Substitutions in a nanobody against a Streptomyces acyl carrier protein

The target is a Streptomyces acyl carrier protein, or possibly one domain of it: MTTVHRDSSPDEIRAWLIERVAYYLELPADNIDPGTELAQYGLDSVYSMSIIAEIEDQLQVKIDEMAAWKYPTINALVEYAENLISEPVHSAP

The starting nanobody, numbered sequentially like the target, is: EVQLVESGGGLVQTGDSLRLSCAASGSTSGISVMAWFRQAPGKQRELVARVDDGGRTKYADFAKVRFTISRDTAKQTVYLQMSSLRPEDTAVYYCAVDQWGLLYWGQGTQVTVSS

The two are predicted to dock like this:
Amino acid sequence: MTTVHRDSSPDEIRAWLIERVAYYLELPADNIDPGTELAQYGLDSVYSMSIIAEIEDQLQVKIDEMAAWKYPTINALVEYAENLISEPVHSAP
Amino acid sequence: EVQLVESGGGLVQTGDSLRLSCAASGSTSGISVMAWFRQAPGKQRELVARVDDGGRTKYADFAKVRFTISRDTAKQTVYLQMSSLRPEDTAVYYCAVDQWGLLYWGQGTQVTVSS
């Protein structure tokens, strides 16, 4: 899956994040466990910021810059993104 | 804490080249990655290129052919050589570093490419 949006399911968002992490780390997507801390794969803060920016763009949300500290796994990021999508938020055109 | 100063931005024409520089100063130990991001008006910041302390590089797809990142380890300076510039490259270009796992940003340098 190459894109996601606000109507995407948690499983679709998880699959997309696995693909993006695999892209940055230059690993096969099958090697990425969504429950493993991303730092253990060598994901640094530069790549983490790139992933956060993609989430903001695709899901039309604003993400706290501290999110990489608070949500260090793909599963945690999916849960956080789901919470942001569920919040009452000003609709953007 | 590290301090980052970008330079080399400006107004250029389509097809021109520019070289951006970012010098890290202050406390520079523990810098594992130096990178360039860019942000066009109304868009999110996006990775342009990065280089780690072993010299390994990664480029965004739009940058792979036209841009080159390099790092002078002795000066703790990262460069972005931009060639064949196009109007869609117009953005503020930000230097960023990972130091001991934390992300630090420069103030940005404007690059404007006119037709």

All structures and outcomes here are model predictions, and none has been tested experimentally.

1. Do Gly101Pro and Leu102Ile strengthen the binder's hold on the target? No, predicted binding gets much weaker. In the starting binder's CDR3 loop, Gly101 grazes target Ser45 and Leu102 rests against target Trp69. The variant cannot be placed reliably. Proline may restrict a backbone that needs glycine's freedom, though the two substitutions are not separated. The starting design remains the current lead.

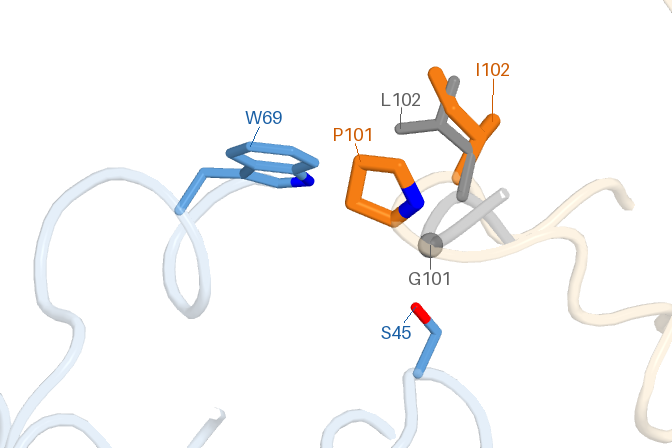
Gly101Pro and Leu102Ile are shown near target Ser45 and Trp69, with old side chains gray, new ones orange and target residues blue. The close-ups each come from a single predicted structure, whose polar contacts are dashed; the text goes by what most predictions agree on, which may be fewer bonds.

2. What is the impact of Arg56Lys, Trp100Val and Leu102Phe on binding strength? Predicted strength increases. In CDR2, Arg56 has no lasting target contact, whereas Lys56 forms a salt bridge with target Glu26. In CDR3, Phe102 keeps the contact with target Trp69, now ring against ring, and neither residue at 100 engages the target. The charge pair and the aromatic contact could both help. All three substitutions enter the current lead.

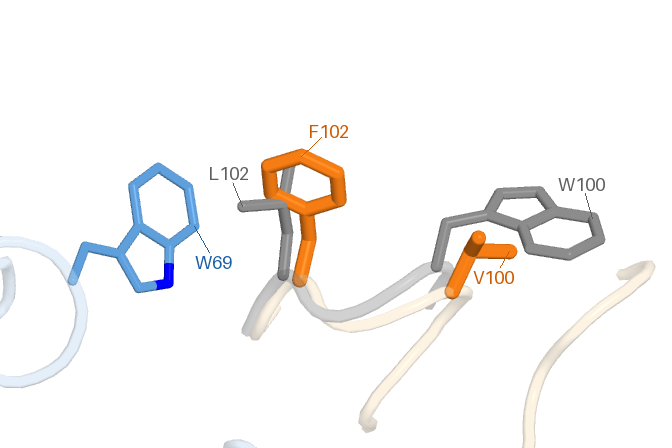
Leu102Phe and Trp100Val are shown with target Trp69.

3. What happens to binding when the binder carries Ser29Asp and Val33Ser? It probably improves. In CDR1, Val33 lies against target Asp44 and Val46, while Ser33 hydrogen bonds to Asp44. A hydroxyl plausibly suits that carboxylate better than a hydrocarbon does. Binder Asp98 also settles against Asp44. Position 29 makes no steady contact either way, though it may contribute indirectly. Both substitutions are carried forward.

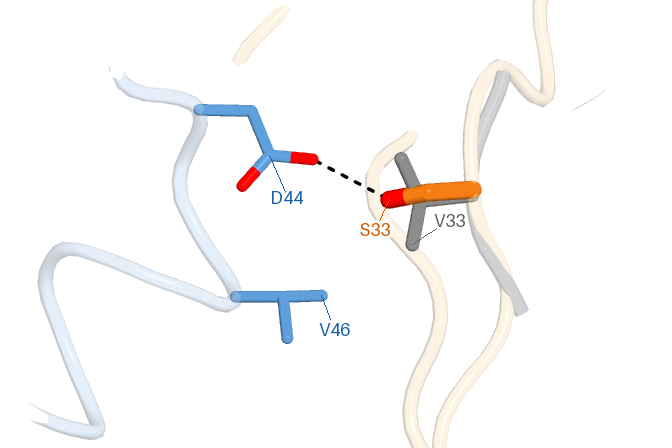
Val33Ser is shown with target Asp44 and Val46.

4. How would you describe the impact of Asp29Phe and Ser33Val? Negative, most likely. Binder Val33 touches target Val46 but cannot hydrogen bond to target Asp44, and binder Asp98 loses its close fit there. A new contact between binder Arg45 and target Met49 does not appear to compensate. Phe29 stays clear of the target, so the lost hydrogen bond is the more visible explanation. Neither substitution is kept.

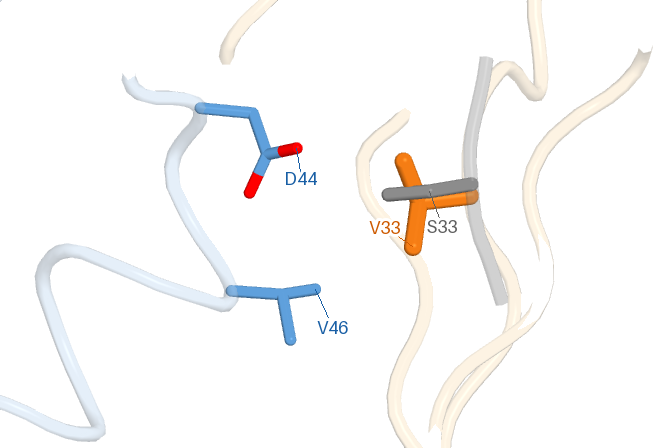
Ser33Val is shown beside target Asp44 and Val46.

5. What do Asp98Gly, Phe102Trp and Leu103Arg do to the interaction? They are predicted to loosen it greatly. In the current lead's CDR3, Asp98 hydrogen bonds to the side chain and backbone of target Ser45, Phe102 meets target Trp69, and Leu103 covers target Ser45, Val46 and Met49. The variant finds no dependable placement. Removing those hydrogen bonds and putting a charge on a largely hydrophobic patch could each be costly. The current lead stands.

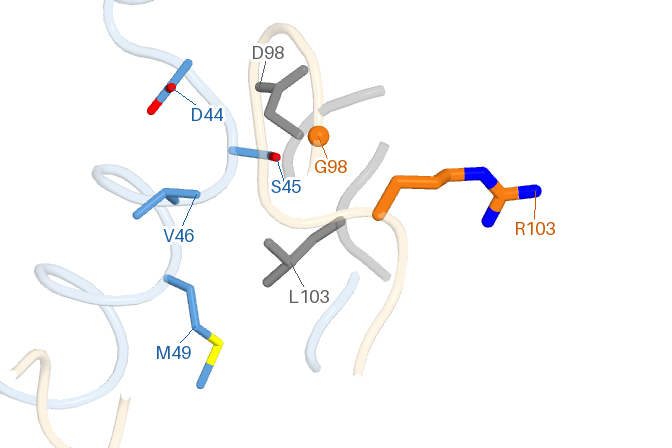
Leu103Arg and Asp98Gly are overlaid on the earlier design's pose, with target Asp44, Ser45, Val46 and Met49.

6. Do Ser33Asp, Arg50Leu and Val97Leu strengthen the binder's hold? No, modelled binding is far weaker. In the current lead, Arg50 of CDR2 forms a salt bridge with target Asp44, lies along Val46 and Tyr47, and hydrogen bonds to Tyr47. The variant docks differently: Leu50 meets target Ser45 and Val46, Asp33 hydrogen bonds to Ser45 instead of Asp44, and Leu97 brushes target Met49. Losing a positive charge and adding a negative one probably makes Asp44 an unwelcome neighbor. The set is dropped.

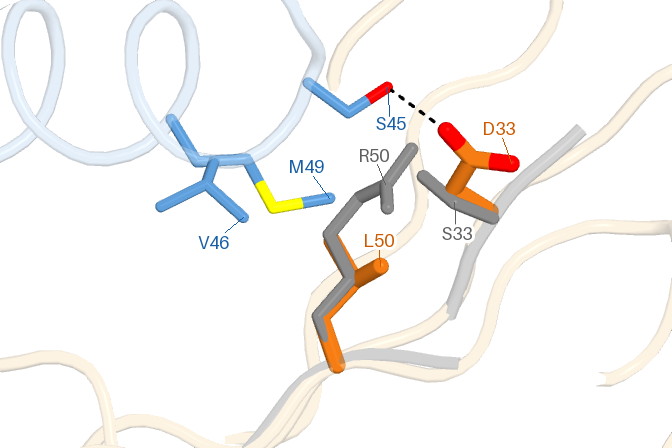
Arg50Leu and Ser33Asp are shown with target Ser45, Val46 and Met49, the old binder overlaid on the new pose.

7. What is the impact of Ser33Val, Gly101Trp and Phe102Leu on binding strength? Predicted strength falls steeply. Binder Trp101 reaches target Ala39, Asp44 and Trp69, and Leu102 still meets Trp69. However, Val33 gives up the hydrogen bond to Asp44, binder Tyr59 loses its backbone hydrogen bond to target Tyr23, and binder Asp98's charge no longer sits close to Asp44. The bulky tryptophan may gain its contacts by disturbing the wider fit. The current lead is unchanged.

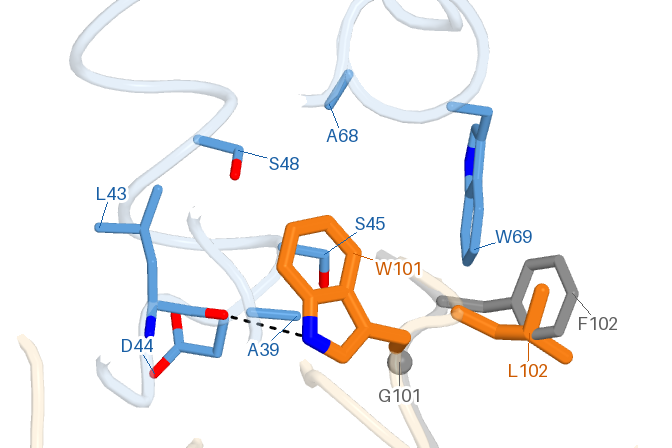
Gly101Trp and Phe102Leu are shown among target residues including Ala39, Asp44, Ser45 and Trp69.

8. What happens to binding with Lys58Val and Asp98Arg? It probably deteriorates severely. In the current lead, Lys58 of CDR2 pairs with target Glu26, lies against target Tyr23 and Tyr47, and hydrogen bonds to the Tyr23 backbone. Valine is too short and nonpolar to do all that. Arg98 might seem a good match for target Asp44, but it replaces the aspartate that holds target Ser45. No convincing complex emerges, and neither substitution is retained.

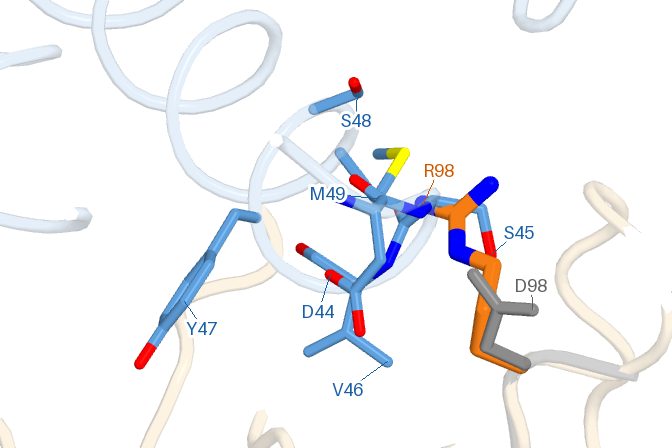
Asp98Arg is overlaid on the earlier design's pose, with target Asp44 through Met49.

9. How would you describe the impact of Ala35Glu, Tyr59Asn and Gly101Glu? Strongly negative, most likely. The current lead's small Ala35, in CDR1, fits against target Val46, its Tyr59 makes a backbone hydrogen bond to target Tyr23, and its Gly101 skims target Ser45 and Trp69. The variant's position on the target is uncertain. Glu35 could force a charge against hydrophobic Val46, and both glutamates may be repelled by this acidic target. All three are discarded.

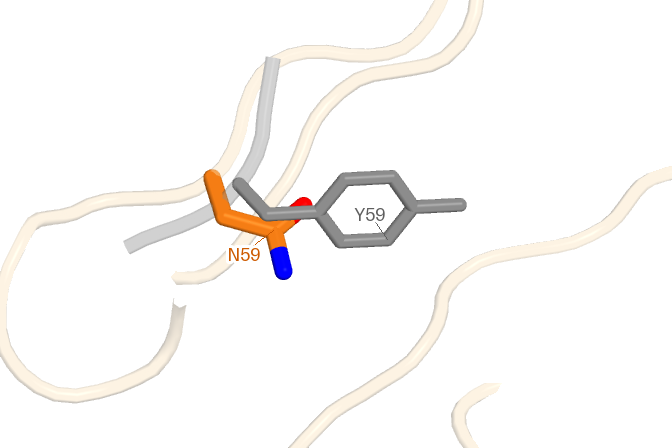
Tyr59Asn is shown with no target residue close enough to draw.

10. What do Arg50Ser, Lys58Arg and Val97Thr do to the interaction? They are expected to loosen it considerably. Binder Ser50 keeps only a contact with target Tyr47, losing the salt bridge to Asp44, and binder Ala35 leaves target Val46, which Thr97 only grazes. Binder Arg58 retains the bridge to target Glu26 and hydrogen bonds to Tyr47 and the Tyr24 backbone, while binder Ser32 picks up Asp44. These gains apparently cannot replace what Arg50 provides. The current lead stays.

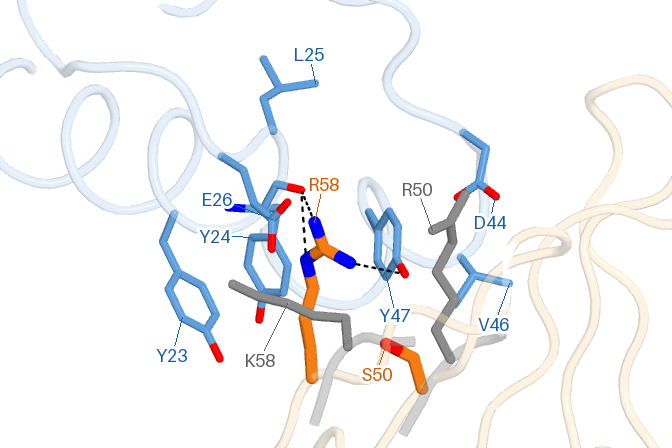
Lys58Arg and Arg50Ser are shown with target residues including Tyr23, Tyr24, Glu26, Asp44 and Tyr47.

11. Do Ser32Asn and Arg50Tyr strengthen the binder's hold? No, predicted binding gets weaker. Binder Tyr50 still lies along target Val46 and Tyr47, but offers Asp44 a neutral hydrogen bond in place of a salt bridge and loses the hydrogen bond to Tyr47. In CDR1, Asn32 loses serine's faint contact with Asp44. This suggests that the charge at 50 matters as well as its bulk. The pair is not adopted.

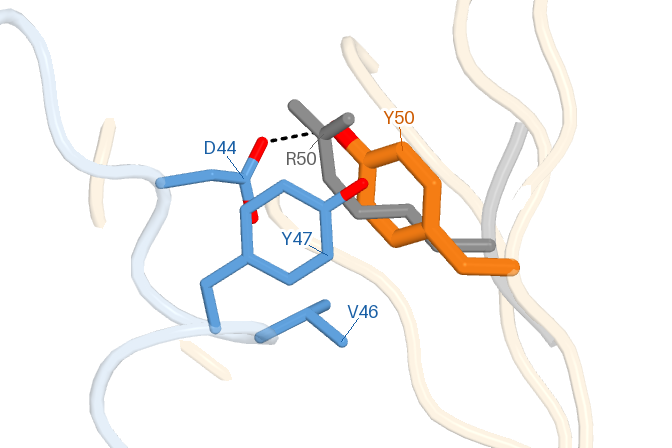
Arg50Tyr is shown with target Asp44, Val46 and Tyr47.

12. What is the impact of Lys58His and Phe102Ile on binding strength? Predicted strength is essentially unaffected. Binder His58 loses the salt bridge to target Glu26 and the hydrogen bond to Tyr23, but nestles among target Tyr23, Tyr24 and Tyr47, which may compensate. Binder Ile102 maintains contact with target Trp69. Its tolerance here points toward proline as the larger problem in step 1. The current lead is retained.

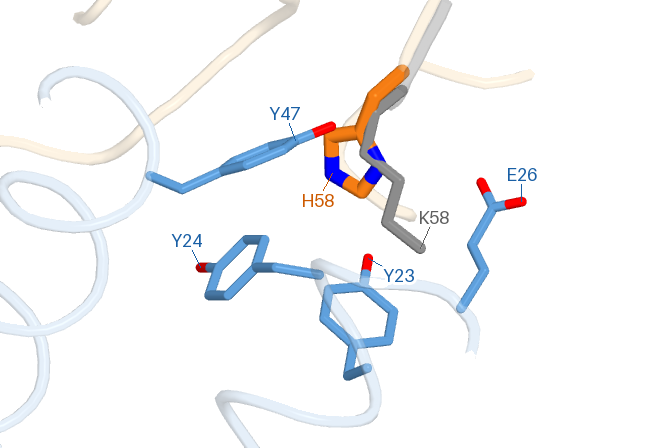
Lys58His is shown with target Tyr23, Tyr24, Glu26 and Tyr47.

13. What happens to binding with Gly101Asn and Leu103Val? It probably deteriorates. Binder Asn101 gains a backbone hydrogen bond to target Trp69, and Val103 gains one to target Ser45. The shorter Val103 still touches target Met49, but no longer covers Ser45 and Val46. Lost hydrophobic coverage or lost glycine flexibility may outweigh the new bonds. Neither substitution is carried forward.

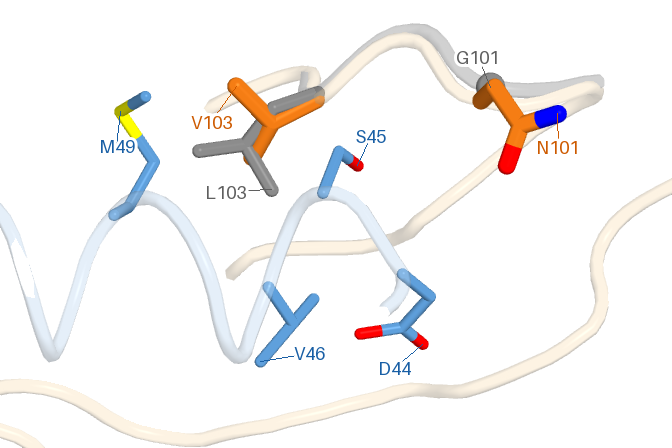
Leu103Val and Gly101Asn are shown with target Asp44, Ser45, Val46 and Met49.

14. How would you describe the impact of Lys58Arg and Leu103Pro? Very negative, most likely. Binder Arg58 keeps the bridge to target Glu26 and hydrogen bonds to the backbones of target Tyr23 and Tyr24. Binder Pro103 touches target Ser45 and Met49 but misses Val46, and may distort CDR3. Elsewhere, binder Leu47 leaves target Ser50 and binder Tyr59 loses its bond to Tyr23, suggesting a wider shift. Both substitutions are set aside.

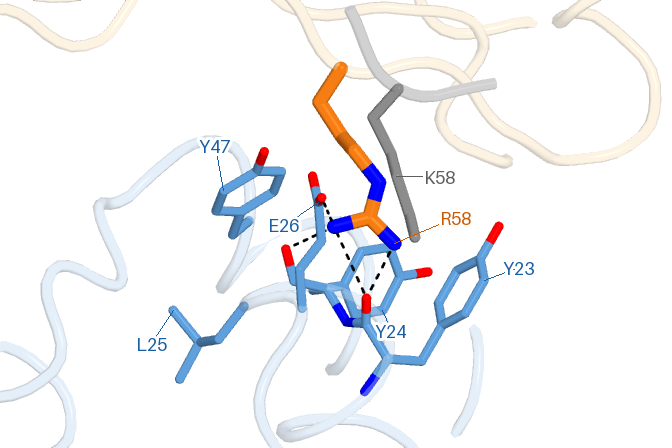
Lys58Arg is shown with target Tyr23 through Glu26 and Tyr47.

15. What do Ser32Leu, Val97Asn and Gly101Ser do to the interaction? They are predicted to loosen it sharply. Binder Leu32 loses a slight contact with target Asp44, Asn97 stays off the target as valine does, and Ser101 skims target Ser45 and Trp69 as glycine does. These changes explain little, but binder Phe102 also loses Trp69, perhaps because CDR3 changes shape. The current lead remains.

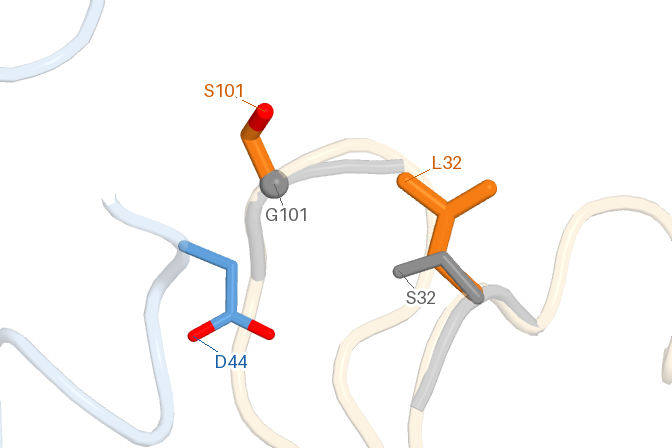
Gly101Ser and Ser32Leu are shown with target Asp44.

16. Do Asp29Ser and Lys58Arg strengthen the binder's hold? No, computed binding gets weaker. Binder Arg58 preserves lysine's contacts with target Tyr23, Glu26 and Tyr47 and adds a hydrogen bond to the Tyr24 backbone. Neither residue at binder position 29 engages the target. The contacts do not explain the decline, and either substitution could be responsible. Neither is kept.

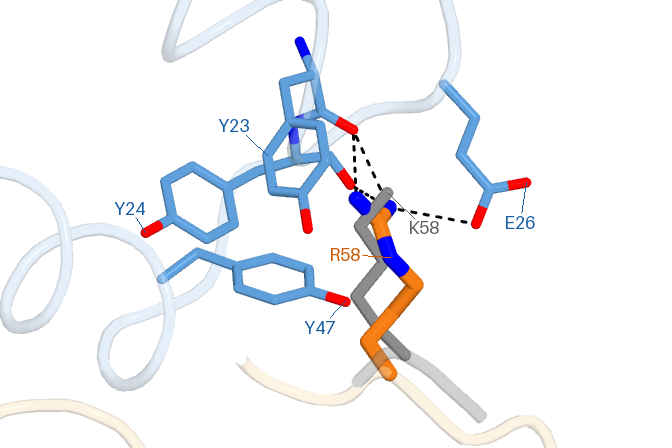
Lys58Arg is shown beside target Tyr23, Tyr24, Glu26 and Tyr47.

17. What is the impact of Gly101Trp and Phe102Leu on binding strength? Predicted strength decreases. Binder Trp101 reaches target Ala39, but Leu102 only brushes target Ser45, and neither holds Trp69, a plausible cause of the loss. Step 7 differs only by also carrying Ser33Val and fares worse still, which supports a role for binder Ser33. The pair is dropped.

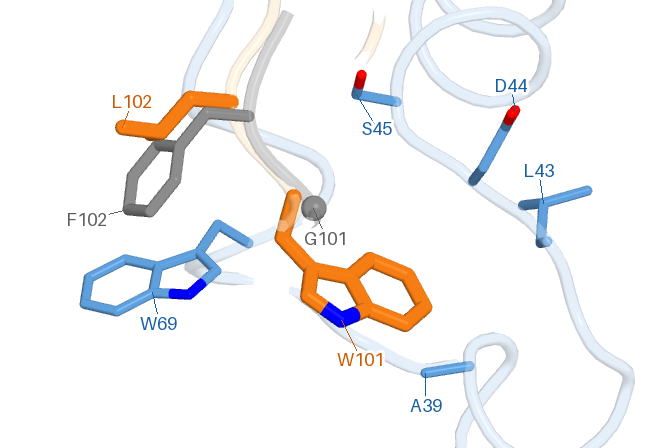
Gly101Trp and Phe102Leu are shown with target Ala39, Leu43, Asp44, Ser45 and Trp69.

The best design is the one from step 3, carrying Ser29Asp, Val33Ser, Arg56Lys, Trp100Val and Leu102Phe. It is predicted to bind far better than the start, with moderate confidence in the modelled interface.

Its sequence is: EVQLVESGGGLVQTGDSLRLSCAASGSTDGISSMAWFRQAPGKQRELVARVDDGGKTKYADFAKVRFTISRDTAKQTVYLQMSSLRPEDTAVYYCAVDQVGFLYWGQGTQVTVSS

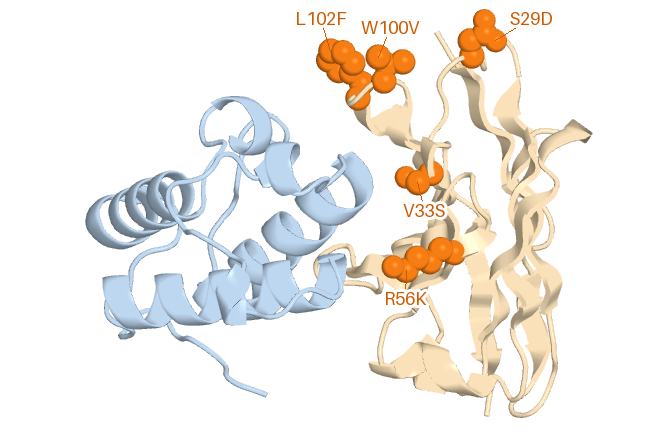
The final complex shows the target in pale blue, the binder in pale orange and side chains that differ from the start as orange spheres.

What does this target want from a binder? With the caution that the substitutions come in groups, the predictions favor polar partners around a hydrophobic center. Target Asp44 suits a small hydroxyl at binder position 33 and arginine at 50. Target Ser45 takes hydrogen bonds from binder Asp98, despite the like charge nearby. Target Glu26 pairs with binder lysines at 56 and 58, although histidine against the target's tyrosines appears tolerable at 58.

At the center, target Val46 and Met49 are covered by binder Ala35 and Leu103, with framework Phe37 and Trp105. Target Trp69 suits a hydrophobic residue at binder position 102, such as phenylalanine or isoleucine. The predictions argue against putting charges on this center, shortening Leu103, removing Arg50 or Asp98, or replacing Gly101. They favor preserving this arrangement over adding contacts at its expense.